User: The target is a polymerase nucleotidyl transferase domain-containing protein from a Leptospiraceae bacterium.

Target sequence: MIPPFNTHPLVRQYNDIKKYFRKYETDLSRERIHEFREYARLIDLANMHVAFDITGSLNFGMTVDQSDVDVVLYVHCDDHGLTECTRDNCGKFRDIETQILQTLIRAYAARRHDLQIIDCVNLTLLGHELDRGNAEADIVLRFAFYRSICRSINAALLRPYHLKLQNNSQLVEDLKPHLFAVFDGLCNSSQHRLSMRKYQERLRAMDVAIPDSILTQIRNHLDDFADYDRNEEVLGRLHE

Starting nanobody, numbered sequentially along its chain: EVQLVESGGGLVQAGGSLRLSCVASGIDIWDEEMAWYRQPPGNERDWVATIGLRGTQYADSVKGRFTVSRDNAKNTLYLQMNSLEPEDTATYYCWDEEDQIWGQGTLVTVSS

Computed backbone of the complex, before any changes:
């Protein structure tokens, strides 16, 4: 599907820059993506369905040995009522996290602590809030954000939820101010600026001469919104 | 740069067959979730078929007539379309569900 928010210049810039870096995807990035695909495939054989949204350097294909692997987990869960999945309340989340760490540790040798599941999106709750058209639900905003910029594993699991969002024009319009404020804050964050510098350095270490046009696109992307203070409250919600 | 390029579209008579290709460059699609969509003239883009973790899936309107497949050595996705009907007339798009990348499209026209 075309992401419903890809008309915002910062979203388009982010994704265009990502596509450039993906052209030079590292072998380690390919391996990590393959491992998440294999996990999703294996657990599907046991009739448990998961999806992932990939963030950070892996999203850009720029993972190196020192890189953390940060992912969003999607799972159906009603074991604790219709509520958010947390490590405190959700055995399913904890069990999947343990399985992923055990599986990936065998592939990575001694690197078990490089992986973090940064969010667990309960698809059962997400479906409910999407059906209600609830633009005030944090889970809906987080889903819209991830679907706008993340690389996904087992995206077919997410398609029904993406369609619910895409086909609700009023929900999309209600979400836009919140989501665009989050993108503005992301593009102005020191973490994003540092990441863009690191990825450029990684390409140069690979003897890739980055064209001046791409360097200009990155600079313009990072400079478009210099006023950080207005976006700080929304960023706090997404980084919680 | 990362691209998906469709080809194989054209004019075909009702009852005929056509095979579409989608060649990927800049990414490796051999185990990614890939899909075909189509946009009939003056209409929205409709899902046609998916190939991914759970194998192949098809829209009811094409089930039994269309087959999605891929060739890993050529980094290419295919759509075999048999028993074509005038209502199959559309621009057909390749879609990478995981990276959310569209191809440019290839036009299929089915004449009665």
């Amino acid at each position: 599907m075309i992401p419903p928010f890809n008309t915002h210049p910062l979203v388009r810039q982010y994704n265009d820059i990502k596509k450039y870096f993906r052209k030079y995807e590292t072998d380690l990035s390919r391996e990590r993506i393959h491992e998440f695909r294999e996990y999703a495939r294996l657990i599907d054989l046991a009739n448990m369905h998961v999806a992932f949204d990939i963030t950070g350097s892996l999203n850009f294909g720029m993972t190196v040995d020192q890189s953390d692997v940060d992912v969003v987990l999607y799972v159906h869960c009603d074991d604790h009522g219709l509520t958010e999945c947390t490590r405190d309340n959700c055995g399913k989340f904890r069990d999947i996290e343990t399985q992923i760490l055990q599986t990936l540790i065998r592939a990575y040798a001694a690197r078990r602590h490089d992986l973090q599941i940064i969010d667990c999106v309960n698809l059962t709750l997400l479906g409910h809030e999407l059906d209600r058209g609830n633009a005030e639900a944090d889970i809906v905003l987080r889903f819209a954000f991830y679907r706008s910029i993340c690389r996904s594993i087992n995206a077919a699991l997410l398609r029904p939820y993406h369609l619910k969002l895409q086909n609700n024009s009023q929900l999309v319009e209600d979400l836009k101010p919140h989501l665009f404020a989050v993108f503005d804050g992301l593009c102005n964050s020191s973490q994003h600026r540092l990441s863009m510098r690191k990825y450029q350095e990684r390409l140069r270490a690979m003897d890739v001469a980055i064209p001046d046009s791409i360097l200009t696109q990155i600079r313009n992307h990072l400079d478009d919104f210099a006023d950080y203070d207005r976006n700080e409250e929304v960023l706090g919600r997404l980084h919680e | 740069e990362v691209q998906l390029v469709e080809s194989g579209g054209g004019l075909v008579q009702a009852g005929g067959s056509l095979r579409l290709s989608c060649v990927a460059s800049g990414i490796d699609i051999w185990d990614e979730e890939m899909a075909w969509y189509r946009q009939p003239p003056g209409n929205e883009r409709d899902w046609v078929a998916t190939i991914g973790l759970r194998g192949t899936q098809y829209a009811d309107s094409v089930k039994g007539r269309f087959t999605v497949s891929r060739d890993n050595a050529k980094n290419t996705l295919y759509l075999q379309m048999n028993s074509l009907e005038p209502e199959d007339t559309a621009t057909y798009y390749c879609w990478d569900e995981e990276d959310q990348i569209w191809g440019q499209g290839t036009l299929v026209t089915v004449s009665s």

Expert: Every structure and outcome here is a computed prediction, not a measurement.

User: Is G26N likely to make the binder stickier toward the target?

Expert: No, predicted binding is about unchanged, so the starting design stays. In CDR1, G26 only grazes target R22 and K23. Asparagine rests against K23, but that added contact brings no clear benefit.

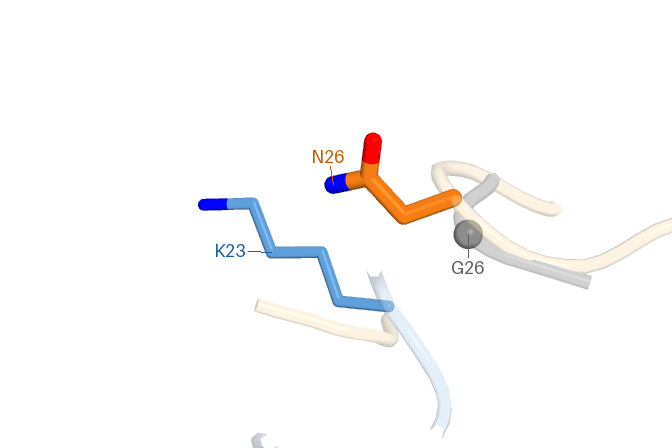
G26N beside target K23, with the old side chain gray, the new one orange and target residues blue. Throughout, dashed lines are the polar contacts of just the one model drawn; the text goes by what most predictions agree on, which may be fewer bonds.

User: Is the R54K variant a stronger binder than the starting design?

Expert: No, it is predicted to be equivalent and is not kept. In CDR2, R54 forms a salt bridge with target D44 and a hydrogen bond with H49. Lysine preserves both, which probably explains the tie.

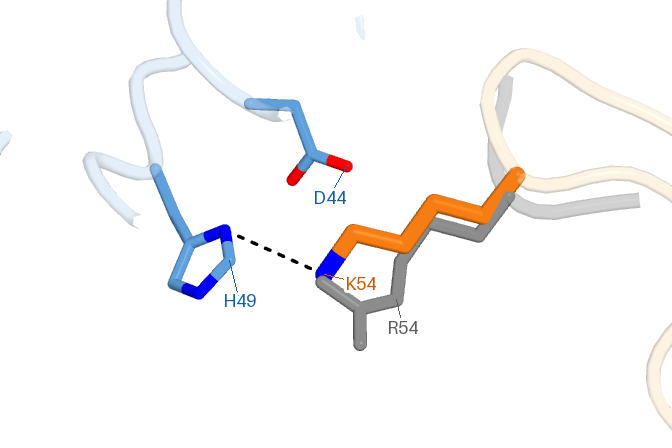
R54K with target D44 and H49.

User: If we make E32K, Q57E and Q100H, do we lose affinity?

Expert: No, we gain predicted affinity, and this becomes the best design so far. E57 turns a marginal contact with target R159 into a salt bridge. In CDR3, H100 keeps glutamine's hydrogen bond to the target's R147 backbone and adds bonds to S152 and the C150 backbone.

K32, however, gives up a salt bridge with target R37 and puts positive charge near R22. The gains may outweigh that cost, but no substitution can be credited alone.

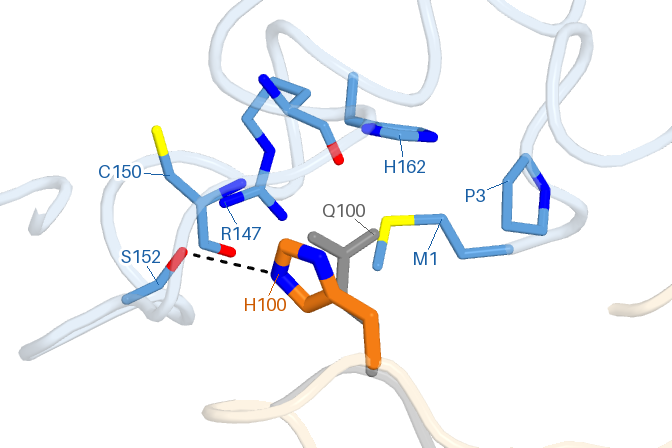
Q100H with target R147, C150 and S152.

User: Consider D31Q, K32S and E33I. Do they raise, lower or preserve binding?

Expert: They lower predicted binding sharply and are dropped. The variant cannot be placed reliably, so only the old contacts offer clues. Binder D31 pairs with target R37 and R41, while binder E33 hydrogen-bonds to the target backbone at N154 and A155. Glutamine lacks the charge and isoleucine's side chain cannot hydrogen-bond, so CDR1 plausibly loses its grip.

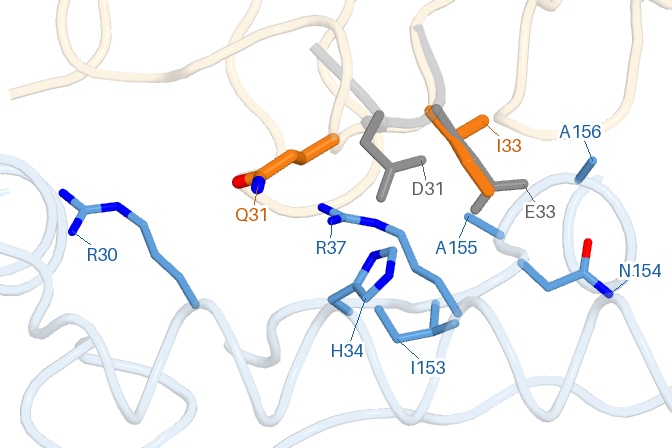
E33I and D31Q laid onto the earlier pose, near target H34, R37, N154 and A155.

User: Are R54Q, E57N and E97D likely to make the binder stickier?

Expert: No, it is predicted to be less sticky, so none is kept. The binder loses salt bridges from R54 to target D44, and from E57 and E97 to target R159. Q54 and D97 instead hydrogen-bond to the target backbone at A40 and M1 respectively, while N57 hardly reaches the target. These replacements apparently fail to compensate.

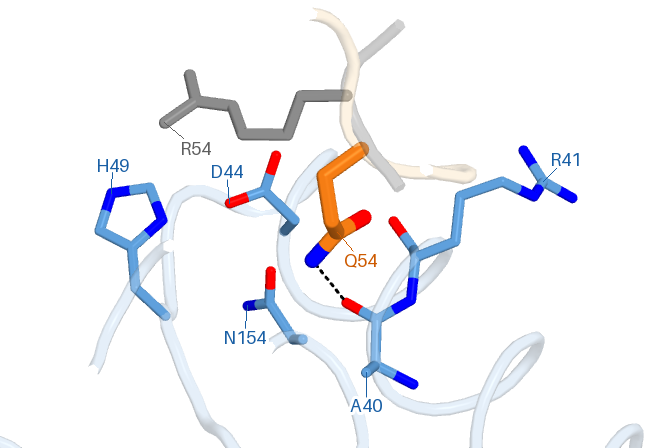
R54Q near target A40, R41, D44 and N154.

User: Is the W95V variant a stronger binder than the best design so far?

Expert: Yes, it is predicted to be stronger, and V95 carries forward. At the base of CDR3, W95 lies against target M1, which valine scarcely reaches. Binder H100 now settles against target P3, and binder W102 against target I2, although binder E97 loses its salt bridge to R159. Removing bulk may let the neighbors fit better around the target's N-terminus.

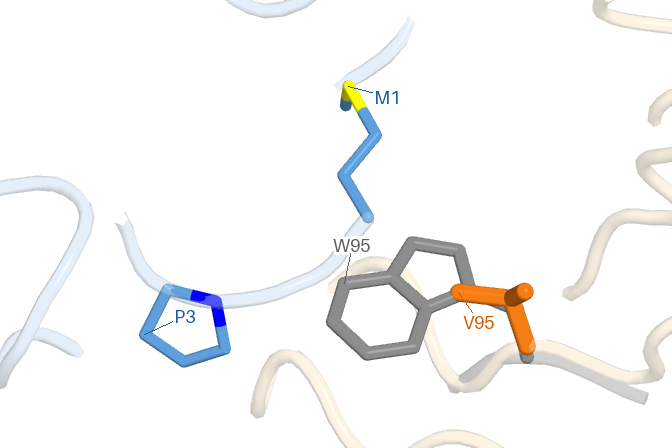
W95V with target M1 and P3.

User: If we make G26W, do we lose affinity?

Expert: No, predicted affinity holds about level, and the substitution is not adopted. Tryptophan leans on target K23, which glycine only brushes, but binder H100 loses its hydrogen bond to the target's R147 backbone. The effects may cancel.

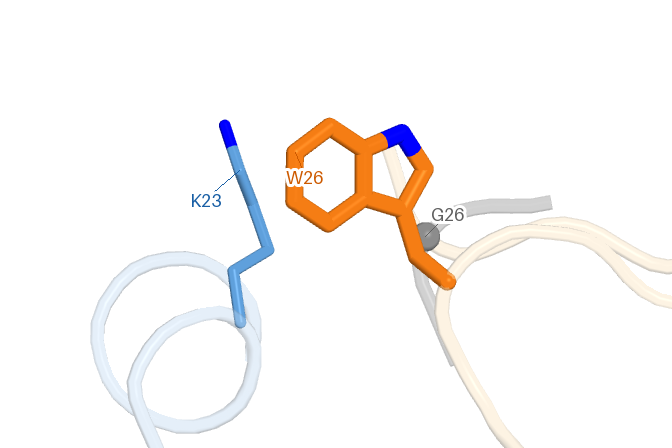
G26W beside target K23.

User: Consider G26W together with G52S and R54G. Does that raise, lower or preserve binding?

Expert: It raises predicted binding, and all three join the best design so far. W26 now lies against target Y24 as well as K23. S52 makes no lasting target contact, and G54 gives up the salt bridge with target D44. Elsewhere, binder W30 and D31 gain contacts with target H34.

Since G26W alone makes little difference, the CDR2 changes probably contribute, perhaps by letting CDR1 seat more closely.

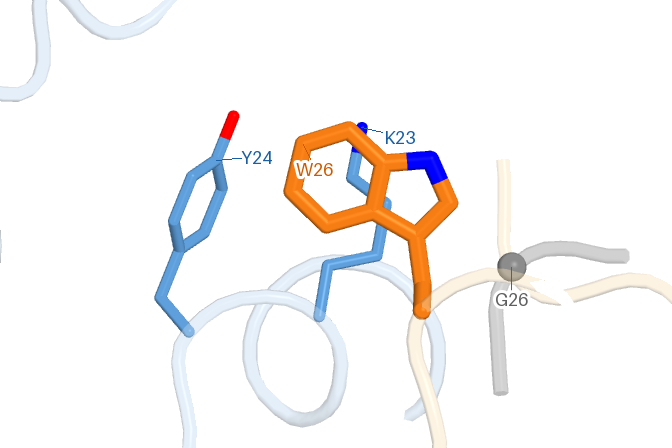
G26W with target K23 and Y24.

User: Are L53E, E98T and D99P likely to make the binder stickier?

Expert: No, it is expected to be far less sticky, with no dependable pose, and the set is discarded. Binder E98 normally bridges to target R37 and R151, and binder D99 to target R22. Both charges vanish, and proline may distort the adjacent backbone pairing with target S152. L53E also puts an acid where leucine touches target E38. Any of these could contribute.

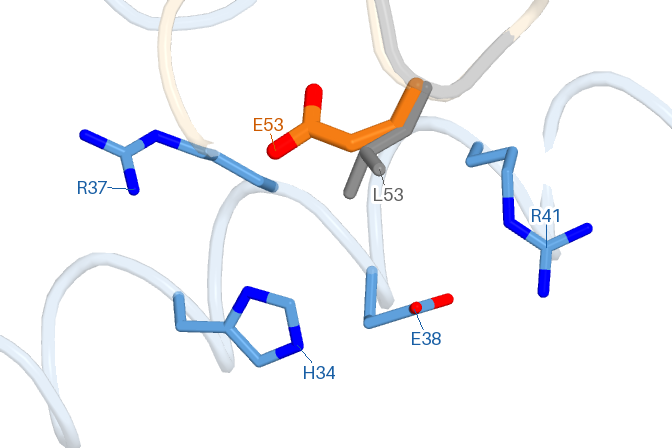
L53E laid onto the earlier pose, near target H34, R37, E38 and R41.

User: Is the variant with W26G, K32L and V95W a stronger binder than the best design so far?

Expert: No, it is predicted to be much weaker and is set aside. G26 surrenders the packing against target K23 and Y24, and binder D31 loses hold of target H34. W95 touches target M1 again, undoing an earlier favorable substitution. L32 removes a positive charge near target R22, R37 and R151, but any relief from repulsion seems insufficient.

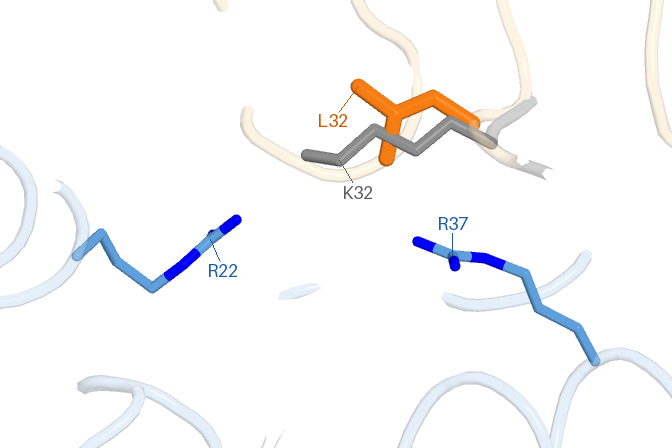
K32L near target R22 and R37.

User: If we make G54A, E98D and H100T, do we lose affinity?

Expert: Yes, predicted affinity falls steeply, so we keep none of them. No trustworthy pose emerges, leaving the reasons tentative. D98 retains the charge but may be too short to span target R37 and R151. T100 lacks the ring that rests on target P3, and A54 could restrict a flexible turn near target R41.

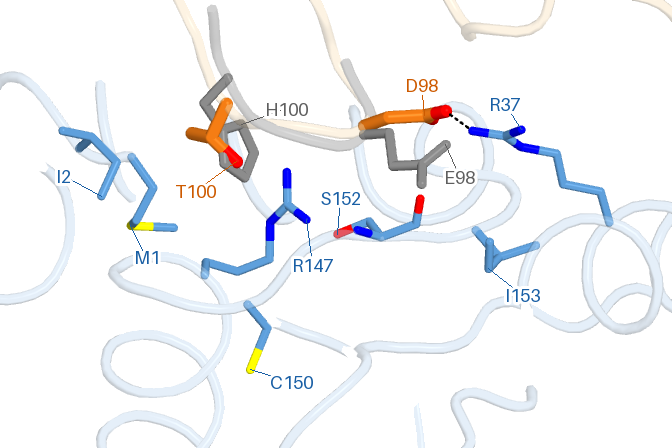
E98D and H100T with target R37, R147 and S152.

User: Consider L53R, E98W and H100W. Do they raise, lower or preserve binding?

Expert: They greatly lower modelled binding and are not retained. R53 loses leucine's contacts with target R37 and E38. W98 keeps the backbone bond to target S152 and packs broadly, but cannot form glutamate's salt bridges. W100 moves from target P3 toward A155 and H162. The whole binder shifts and loses contacts with target H34, suggesting that added bulk is a poor substitute for the original fit.

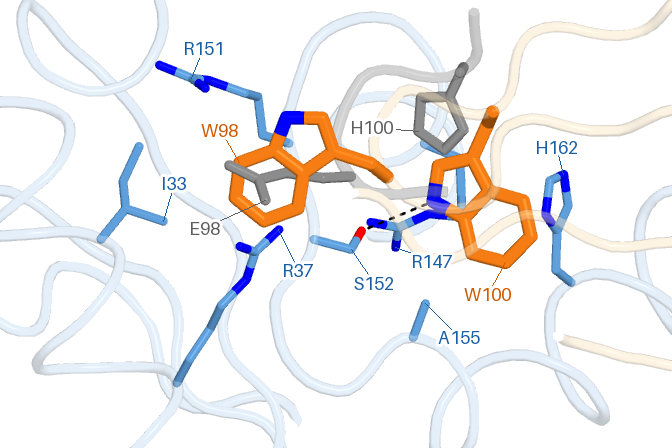
E98W and H100W among target R37, R151, S152 and H162.

User: Is D99N likely to make the binder stickier?

Expert: No, it is predicted to be far less sticky, so D99 stays. Its salt bridge with target R22 becomes just a hydrogen bond. Asparagine is nearly the same size as aspartate and nothing else is substituted, so this round points strongly to the negative charge itself.

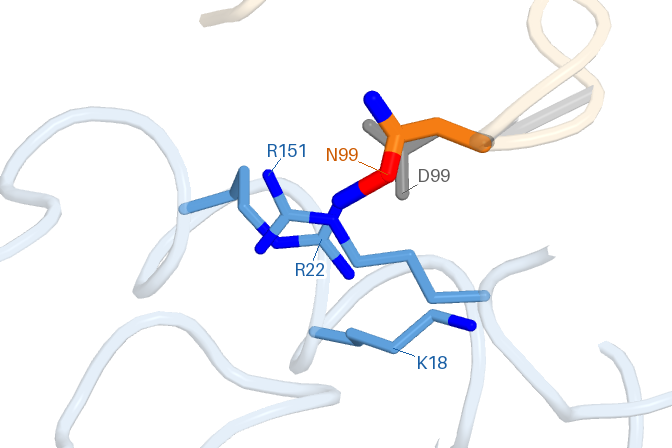
D99N near target K18, R22 and R151.

User: Is the variant with T50Q, L53I and G54R a stronger binder than the best design so far?

Expert: No, it is computed to be weaker and is dropped. Q50 preserves the hydrogen bond to target R159, I53 still touches target R37 and E38, and R54 gains contacts with target R41 and N154. Binder E33 loses its bond to the N154 backbone, but otherwise the contacts do not explain the decline.

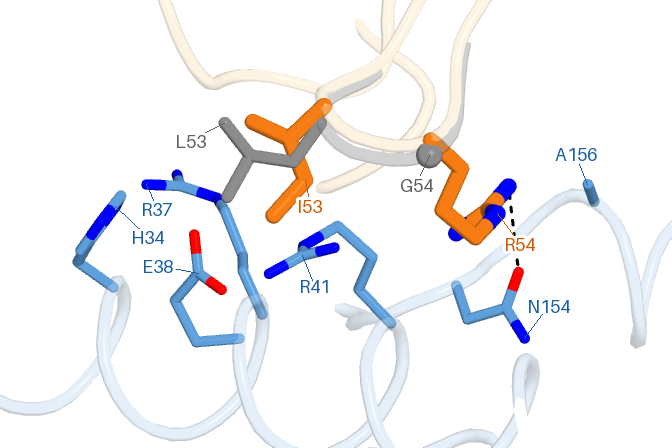
L53I and G54R with target R37, E38, R41 and N154.

User: If we make G54R, E97Y and E98Q, do we lose affinity?

Expert: Yes, expected affinity drops a long way, and the best design so far stands. The variant's pose is uncertain. Neutral Q98 cannot reproduce the salt bridges to target R37 and R151, a plausible cause. However, Y97 also replaces a residue bonded to the target's M1 backbone, and R54 adds positive charge near target R41.

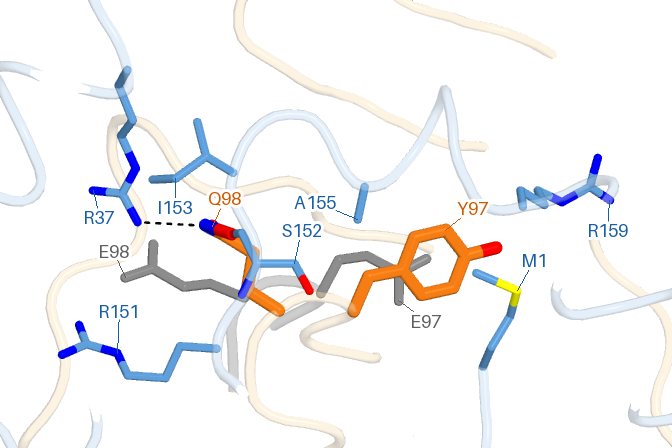
E98Q and E97Y near target M1, R37, R151 and R159.

User: Consider L53P. Does it raise, lower or preserve binding?

Expert: It lowers predicted binding substantially, so L53 remains. Leucine nestles against target R37 and E38, whereas proline merely skims R41. Binder W30 and D31 also stop packing against target H34. Proline's short, rigid ring may both remove a useful contact and unsettle the neighboring loop.

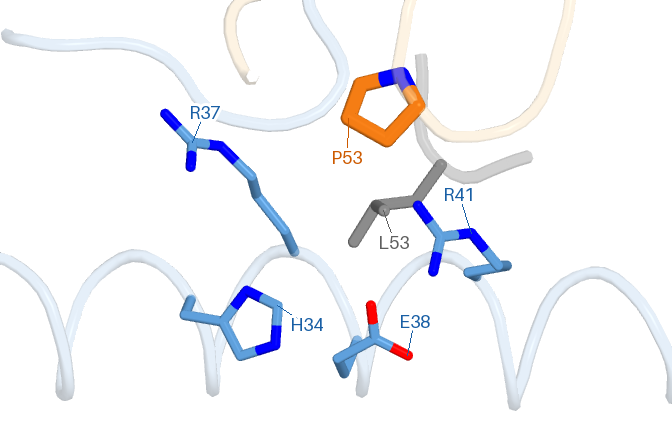
L53P with target H34, R37, E38 and R41.

User: Are D31N, D99S and H100K likely to make the binder stickier?

Expert: No, the prediction is much less sticky, and they are not kept. N31 loses the salt bridge to target R37 and almost all contact with H34. S99 offers target R22 only a hydrogen bond, echoing D99N. K100 bonds to target C150 and S152 but brings like charge near R147. All three make the binder more positive, which probably suits this arginine-rich surface poorly.

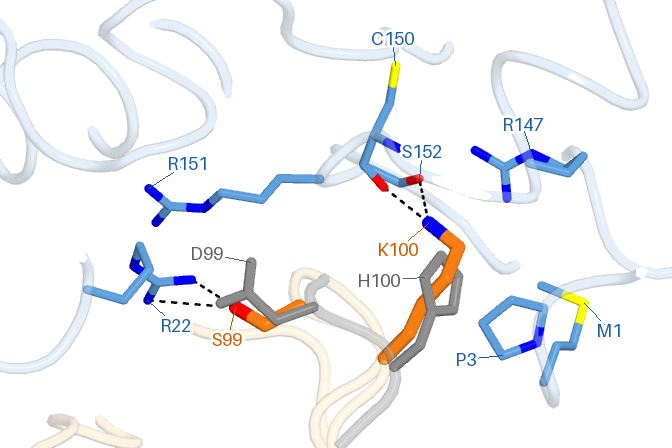
H100K and D99S with target R22, R147, C150 and S152.

User: Which design is best overall?

Expert: The design from round eight, which carries G26W, E32K, G52S, R54G, Q57E, W95V and Q100H. It is predicted to bind far better than the start, with a confidently modelled interface.

Final sequence: EVQLVESGGGLVQAGGSLRLSCVASWIDIWDKEMAWYRQPPGNERDWVATISLGGTEYADSVKGRFTVSRDNAKNTLYLQMNSLEPEDTATYYCVDEEDHIWGQGTLVTVSS

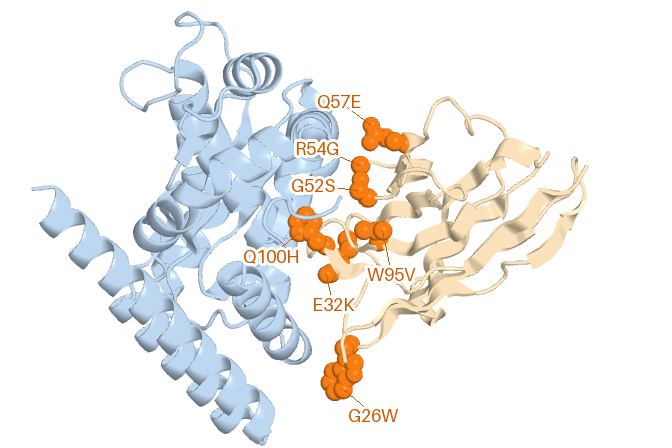
The final complex, with the target pale blue, the binder pale orange and side chains that differ from the start as orange spheres.

User: What does this target want from a binder?

Expert: The predictions favor acids facing its arginines. The clearest case is binder D99 against target R22. Binder E98 pairs with target R37 and R151, binder D31 engages target H34 and R37, and binder E33 bonds to the target backbone from N154 to A156. Every variant replacing those three fares badly, though always with other substitutions present.

Around these charges, the predictions favor a close fit: leucine at binder position 53 against target R37 and E38, and valine rather than tryptophan at 95 beside target M1. Binder W26 on target K23 and Y24, binder H100 by target P3 and R147, and glycine at 54 are favored as parts of combinations.

They argue against neutralizing the central acids, putting proline at 53 or crowding CDR3 with large aromatic rings. Not every salt bridge needs saving, since those from binder E32 and R54 both disappear in rounds that improve predicted binding.